Target, a DUF4222 domain-containing protein from Xanthomonadaceae: MSESDIQPGWIYRTSNNQERLVLGWDRDGRVVYTSKGRDDATPFQNCHVRITGKKFAQRAIGKVRFIEDLKPYIIANKATTVVRR

Starting antibody Fv, numbered sequentially along each chain: VH: QVQLVQSGAEVKKPGASVKVSCKASGYTLTSFPMHWVRQAPGQGLEWMGRIKPKDGDTKYAPRLQDRVTMTRDTSTSTVYMELSSLRSEDTAVYYCARDSGEIALAYWGQGTTVTVSS VL: DVVMTQSPLSLPVTLGQPASISCKSSQSLLDSGGFNYLHWFQQRPGQSPRRLIYKVDEEWYGVPDRFSGSGSGTDFTLKISRVEAEDVGVYYCMQSYQTPYTFGQGTRLEIK

Backbone model:
């Protein structure tokens, strides 16, 4: 996917079959995401990872679903400082 | 806040067993796998295995699989690692460490020192 | 088992200068999807290990920007752009490509 396609609130599937929820960007413009494991019971919590938008887009293969209320996930993953474009 | 609080230090004789506990707080125990990693004095890290607390499924390092047992008690939010037939080379600090999504070993306990001496 | 080899094992660095740690695996850690299952951990004196970097270059929460990772296949590098006093400790690479998960021997970073 293209870097410009990255949107906060979307869950993306990676080529190794992981799910990544985009929370926003840090002050340096890196994507901030939370992840769940291959076990569908694993929630999006306690996980805060940063990576460049280019590399995020290279590793994502499609959209899964959109999270309309992102605020609980921002709190659960210590992402209160992210910026949303 | 995720916290992993381990049981206190143990002194054991060769041939005995030790059972180390790891109490989880700040999350639901069954939501994430828990690993055990040990570190002998002045040495590096050795992965011992992991348990999935949801169903109790385990995977052990082949070197230890005959002597290690990992269990959980979901009612107390606690995971246990038991090592039997202790030898002096089992003297180490034992850590529990939790996954976080796809991220292995994201949160670590404070460590439990086990000393095996005659 | 996958053997992980770090170099150097001892790394004295002048405060404010860069540091670089090499990690090599006995087999490729790259999957068919382009992911390398190589991670970096820091252990400060008297403390538990903490995660620094996930899958080569993805940065864990709270890790300073001066830490960066690179590499692919069997050769990986952790870099610290400007070493600070708080960076003293032992650094470990780890593979999670297959079980048992295995660590490098560790690199002891010290301020000289």
């Amino acid at each position: 996917m293209s870097e410009s396609d990255i949107q906060p609130g979307w869950i993306y599937r990676t080529s190794n079959n992981q799910e990544r929820l985009v929370l926003g960007w840090d002050r340096d413009g890196r994507v901030v995401y939370t992840s769940k494991g291959r076990d569908d019971a694993t929630p999006f919590q306690n996980c805060h990872v940063r990576i460049t938008g280019k590399k995020f887009a290279q590793r994502a293969i499609g959209k899964v679903r959109f999270i309309e209320d992102l605020k609980p996930y921002i709190i659960a993953n210590k992402a209160t400082t992210v910026v949303r474009r | 806040q995720v916290q992993l609080v381990q049981s206190g230090a143990e002194v054991k004789k060769p041939g005995a067993s030790v059972k180390v506990s790891c109490k989880a707080s700040g999350y639901t125990l069954t939501s994430f796998p828990m690993h055990w990693v040990r570190q002998a004095p002045g040495q590096g890290l050795e992965w011992m295995g992991r348990i999935k607390p949801k169903d109790g499924d385990t995977k052990y390092a082949p070197r230890l699989q005959d002597r290690v047992t990992m269990t959980r008690d979901t009612s107390t939010s606690t995971v246990y690692m038991e090592l039997s037939s202790l030898r002096s080379e089992d003297t180490a600090v034992y850590y529990c460490a939790r996954d976080s999504g796809e991220i292995a070993l994201a949160y670590w306990g404070q460590g439990t020192t086990v000393t095996v001496s005659s | 088992d996958v053997v992980m080899t770090q170099s150097p094992l001892s790394l004295p660095v002048t405060l404010g200068q860069p540091a670089s740690i090499s990690c090599k695996s006995s087999q490729s850690l790259l999957d068919s999807g382009g992911f390398n299952y190589l991670h970096w951990f820091q252990q400060r004196p008297g403390q538990s290990p903490r995660r620094l970097i996930y899958k080569v270059d993805e940065e864990w929460y709270g890790v300073p920007d001066r830490f960066s990772g690179s590499g692919s296949g069997t050769d990986f590098t952790l870099k610290i752009s400007r070493v600070e006093a708080e960076d003293v400790g032992v650094y470990y690479c780890m593979q999670s490509y297959q079980t048992p998960y295995t660590f490098g021997q560790g690199t002891r970073l010290e301020i000289k």

All structures and effects described here are predictions from a structural model, plausible but untested by experiment.

## Design 1: VL E59Q

In CDR-L2, VL Glu59 forms salt bridges with target Arg30 and Arg50 and pairs backbones with the latter. With glutamine there, predicted binding is essentially unchanged, and the start remains the best design so far. Glutamine keeps the pairing and hydrogen-bonds to target Arg50, so the charge seems dispensable.

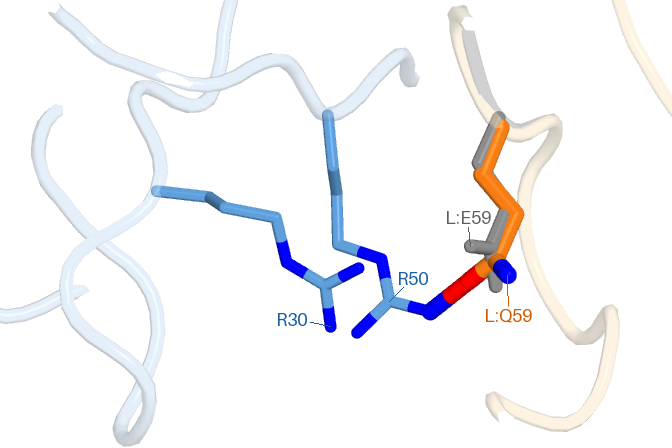
VL E59Q beside target Arg30 and Arg50, with the old side chain gray, the new one orange and target residues blue. In every panel, a dashed line is a polar contact in that particular model; a bond that most other predictions lack is treated as absent in the text.

## Design 2: VH Y27F/S100K and VL E58I

VH Tyr27 grazes target Gln45 and Asn46, and VH Ser100 hydrogen-bonds to the latter's backbone. VL Glu58 forms salt bridges with target Arg20 and Arg59. Predicted binding is much weaker, and no reliable pose emerges. Removing an acid and adding a base may suit this arginine-rich site poorly.

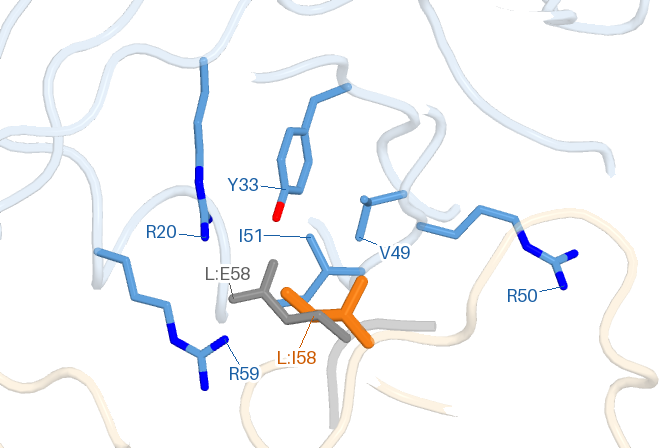
VL E58I, overlaid on the earlier pose, near target Arg20, Tyr33 and Arg59.

## Design 3: VH S31H

VH Ser31, in CDR-H1, only brushes target Thr42. Histidine strengthens predicted binding and is carried forward. Its backbone hydrogen-bonds to target Thr42 and it rests against target Pro43, probably covering surface that serine cannot reach.

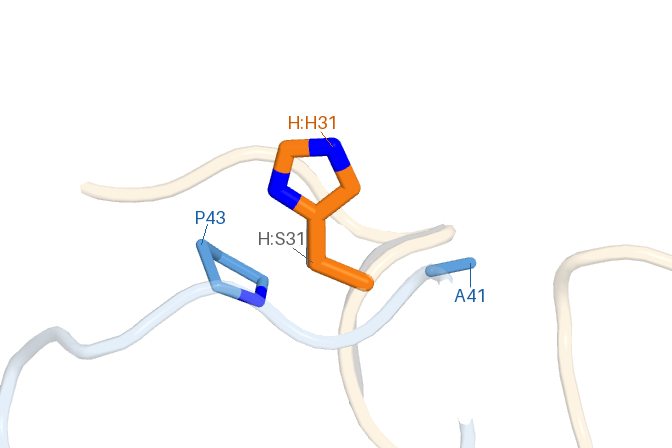
VH S31H beside target Ala41 and Pro43.

## Design 4: VH G101N/Y107Q and VL F35R

VH Gly101 lies lightly against target Ser35 to Gly37, VH Tyr107 hydrogen-bonds to target Asn46, and VL Phe35 contacts target Thr14, Asn16 and Arg59. The substitutions sharply weaken predicted binding. Without a dependable pose, crowding at the glycine, loss of aromatic packing and repulsion from target Arg59 all remain possible.

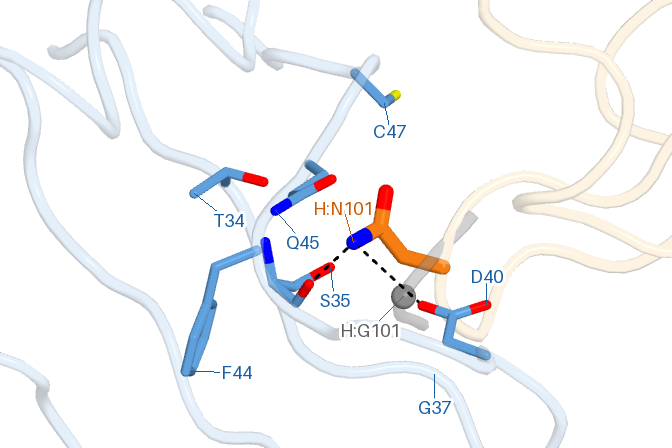
VH G101N among target Ser35, Gly37, Gln45 and Cys47.

## Design 5: VH H31D and VL E59L

This design replaces VH His31, against target Pro43, and VL Glu59, paired with target Arg30 and Arg50. Predicted binding is weaker. The aspartate hydrogen-bonds to target Ala41 and Thr42, while the leucine keeps the backbone pairing without the salt bridges. Since that charge is expendable in design 1, losing the histidine's packing is the likelier cause, though it is not tested alone.

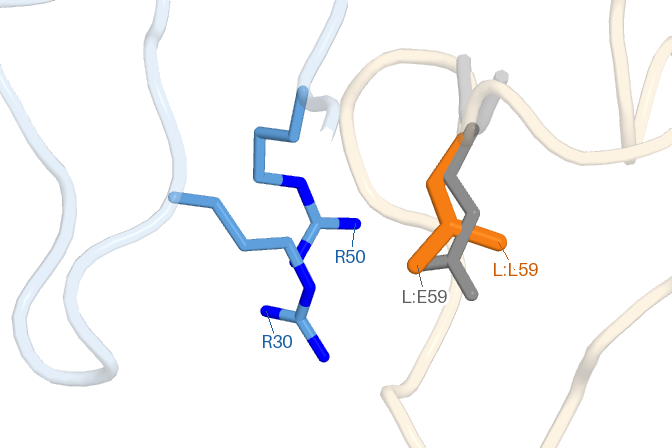
VL E59L beside target Arg30 and Arg50.

## Design 6: VH E102R and VL D57K

Both original acids form salt bridges, VH Glu102 with target Arg20 and VL Asp57 with target Lys55 and Arg59. Reversing their charges gives far weaker predicted binding. The pose is uncertain, but repulsion from those basic residues is a reasonable inference.

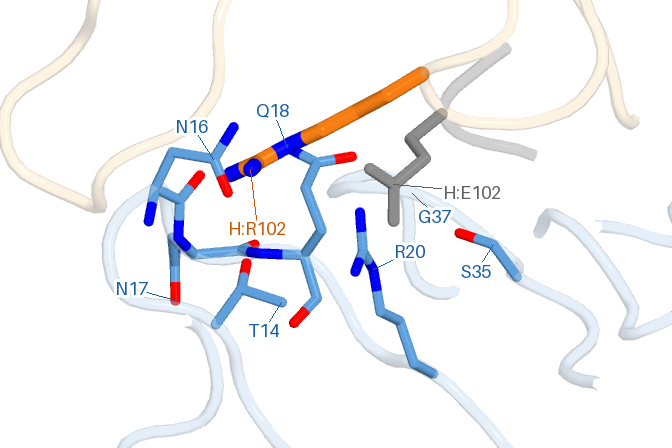
VH E102R, overlaid on the earlier pose, near target Gln18, Arg20 and Ser35.

## Design 7: VH A104P and VL F35D/T99D

VL Phe35, in CDR-L1, lies against target Thr14, Asn16 and Arg59, while VH Ala104 and VL Thr99 have no lasting target contact. Predicted binding becomes much stronger, making this the best design so far.

VL Asp35 forms a salt bridge with target Arg59. In CDR-H3, VH Gly101 gains backbone hydrogen bonds to target Gln18 and Ser35, although VH Glu102 loses its bridge to target Arg20. The new charge pair may help, as may proline's stiffening of the loop, but their shares cannot be separated. VH Pro104 and VL Asp99 still make no consistent contact.

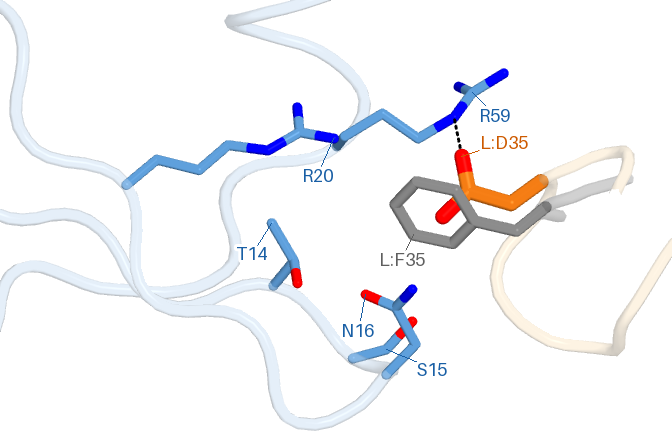
VL F35D near target Thr14, Asn16 and Arg59.

## Design 8: VL Y61S

VL Tyr61, in CDR-L2, pairs backbones with target His48 and lies against both it and target Lys78. Serine weakens predicted binding. It holds on to target His48 but no longer reaches target Lys78, suggesting that the ring adds useful packing in this setting.

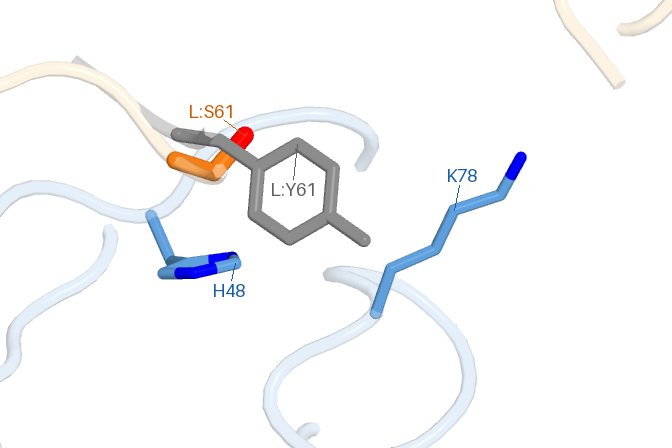
VL Y61S beside target His48 and Lys78.

## Design 9: VH S100M and VL G33Q/K55D

VH Ser100 hydrogen-bonds to target Asn46, VL Gly33 skims target Ser15, and VL Lys55 sits near the like-charged target Arg20. The result is much weaker predicted binding, with a shifted pose. Methionine trades the hydrogen bond for contact with target Cys47 and Val49, glutamine meets target Ser15, and aspartate pairs with target Arg59. Bulk at VH 100 may displace CDR-H3, though any of the three could contribute.

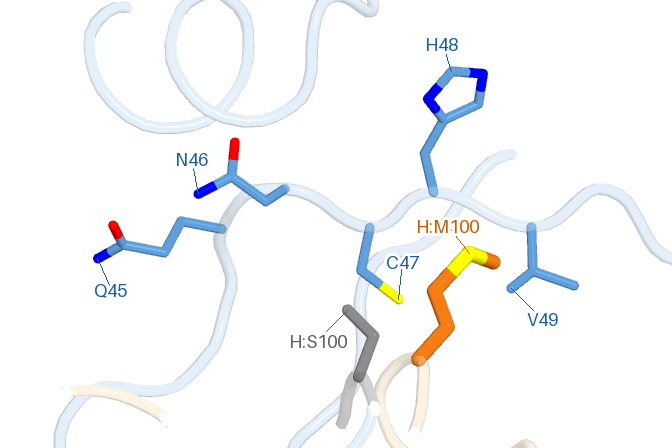
VH S100M near target Asn46, Cys47 and Val49.

## Design 10: VH G101L and VL G34D/Y54W

The backbone of VH Gly101 hydrogen-bonds to target Gln18 and Ser35, and that of VL Gly34 to target Arg59. Framework VL Tyr54 also bonds to target Gln18. Predicted binding weakens greatly, leaving no trustworthy pose. The larger side chains may simply not fit.

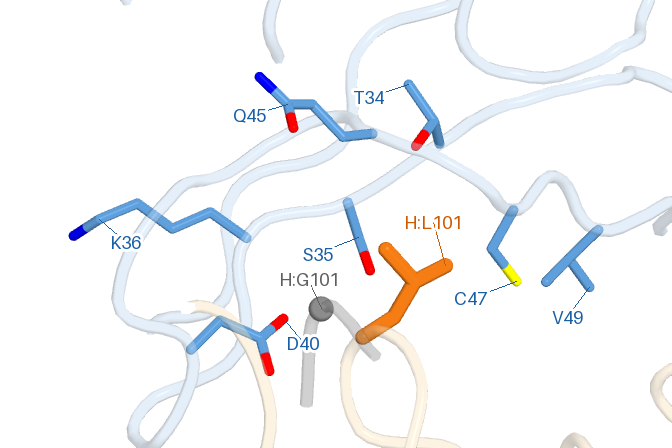
VH G101L among target Ser35, Lys36, Gln45 and Cys47.

## Design 11: VH E102N and VL E59L/Y61S

VH Glu102 touches target Gln18 and Gly37, close to the like-charged target Asp40. VL Glu59 and VL Tyr61 pair with target Arg50 and His48, respectively. Predicted binding stays about level, and the substitutions are not kept.

Asparagine retains the packing, and both backbone pairings survive. Relief of repulsion, or serine's extra hydrogen bond to target His48, may offset the cost that VL Y61S carries alone.

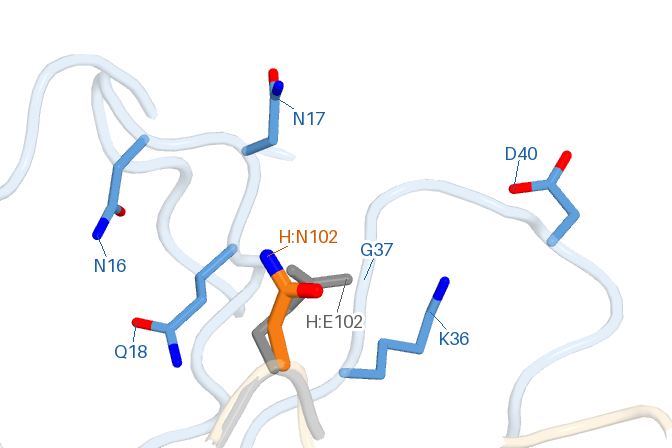
VH E102N near target Gln18, Gly37 and Asp40.

## Design 12: VH G101Q

Only VH Gly101, bonded through its backbone to target Gln18 and Ser35, changes here. Predicted binding is far weaker. Glutamine contacts target Ser35, Lys36 and Cys47 and hydrogen-bonds to target Gln45, but VH Phe32, Arg98 and Glu102 each lose a contact. A side chain this large probably disturbs how the surrounding loops sit.

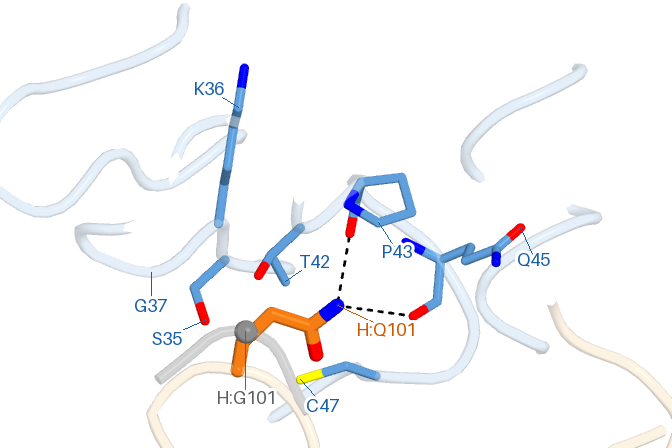
VH G101Q among target Ser35, Lys36, Gln45 and Cys47.

## Design 13: VH R98S and VL G34Q

VH Arg98, at the base of CDR-H3, hydrogen-bonds to target Asn46, and the VL Gly34 backbone to target Arg59. The pair gives stronger predicted binding and becomes the best design so far.

Serine has no lasting target contact, and glutamine keeps the same backbone bond. Elsewhere, VH Gly26 bonds to target Asn46 and VH Glu102 regains its bridge to target Arg20, while VH Gly101 loses its hydrogen bonds. The benefit looks indirect, perhaps from a resettling of the VH loops, and cannot be assigned to either substitution.

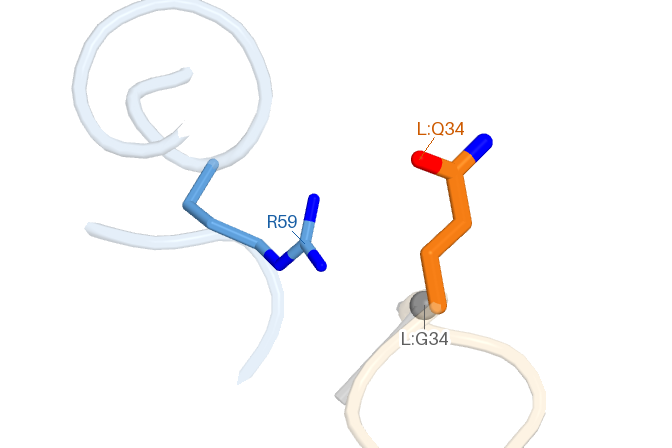
VL G34Q beside target Arg59.

## Design 14: VL E58V

VL Glu58, in CDR-L2, now bridges target Arg20 and Lys55 and hydrogen-bonds to target Tyr33. Valine makes predicted binding much weaker. It nestles against target Val49 and Ile51, but this hydrophobic contact apparently cannot replace the polar network. CDR-L1 also loses existing hydrogen bonds to target Asn16 and Arg59.

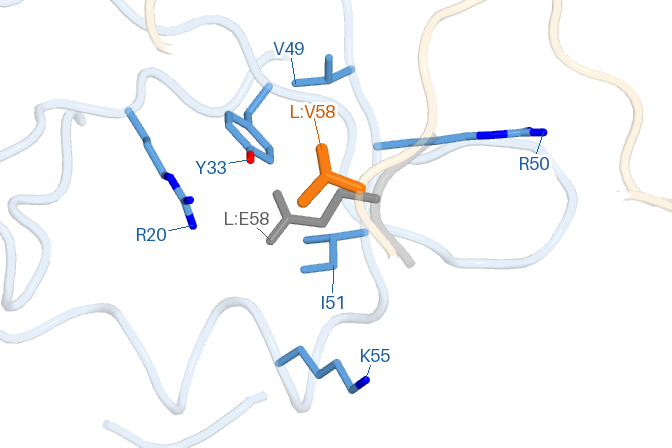
VL E58V among target Arg20, Tyr33, Val49, Ile51 and Lys55.

## Design 15: VH S100E and VL G33E/D35W

VH Ser100 hydrogen-bonds to target Asn46 and VL Gly33 to target Ser15, while VL Asp35 engages target Asn16 and Arg59. Much weaker predicted binding follows, with no reliable pose. Tryptophan cannot keep the salt bridge and glutamate may be too long for VH 100, but the cause is unresolved.

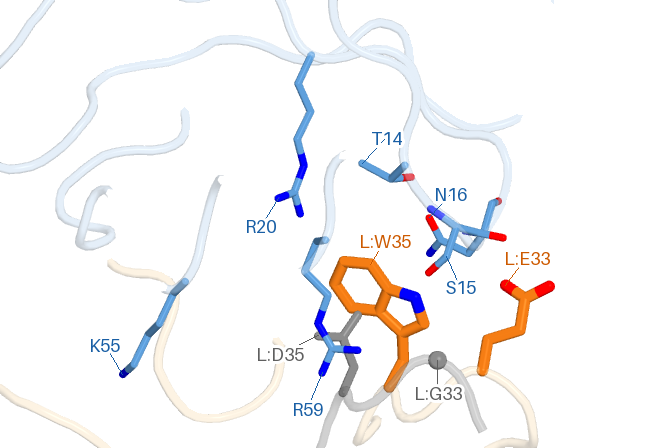
VL G33E/D35W near target Ser15, Asn16 and Arg59.

## The resulting design

Design 13 is the best overall, with far stronger predicted binding than the start. It carries VH S31H/R98S/A104P and VL G34Q/F35D/T99D.

Its sequence: VH: QVQLVQSGAEVKKPGASVKVSCKASGYTLTHFPMHWVRQAPGQGLEWMGRIKPKDGDTKYAPRLQDRVTMTRDTSTSTVYMELSSLRSEDTAVYYCASDSGEIPLAYWGQGTTVTVSS VL: DVVMTQSPLSLPVTLGQPASISCKSSQSLLDSGQDNYLHWFQQRPGQSPRRLIYKVDEEWYGVPDRFSGSGSGTDFTLKISRVEAEDVGVYYCMQSYQDPYTFGQGTRLEIK

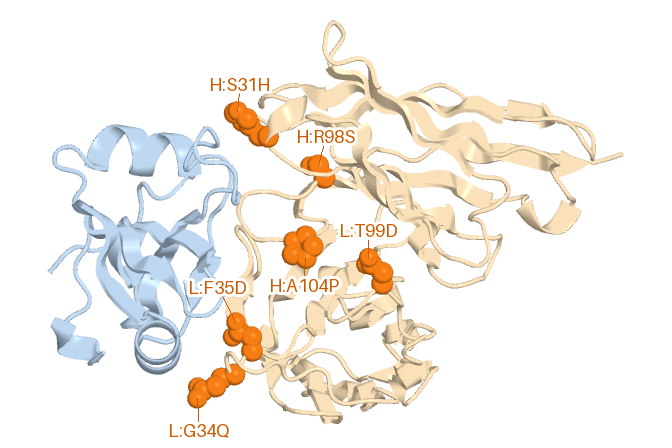
The whole final complex, with the target pale blue, the binder pale orange and side chains that differ from the start as orange spheres.

## What this target wants

The predictions favor acids facing target Arg20, Lys55 and Arg59. The clearest case is VL Glu58, while support for VL Asp35 and Asp57 comes only from combined substitutions. Not every acid is needed: VL 59 accepts glutamine, and VH 102 accepts asparagine in one combination. VL 59 and 61 pair backbones with target Arg50 and His48, with tyrosine preferred to serine at VL 61 when changed alone. Between them, VL Trp60 covers target Cys47 and Val49 but is never varied.

Along the target surface from Ser35 to Cys47, the predictions favor histidine at VH 31 and small residues in CDR-H3, namely glycine at VH 101 and probably serine at VH 100. They argue against enlarging either small residue, making VL 58 hydrophobic, or introducing positive charges opposite the target's basic patch.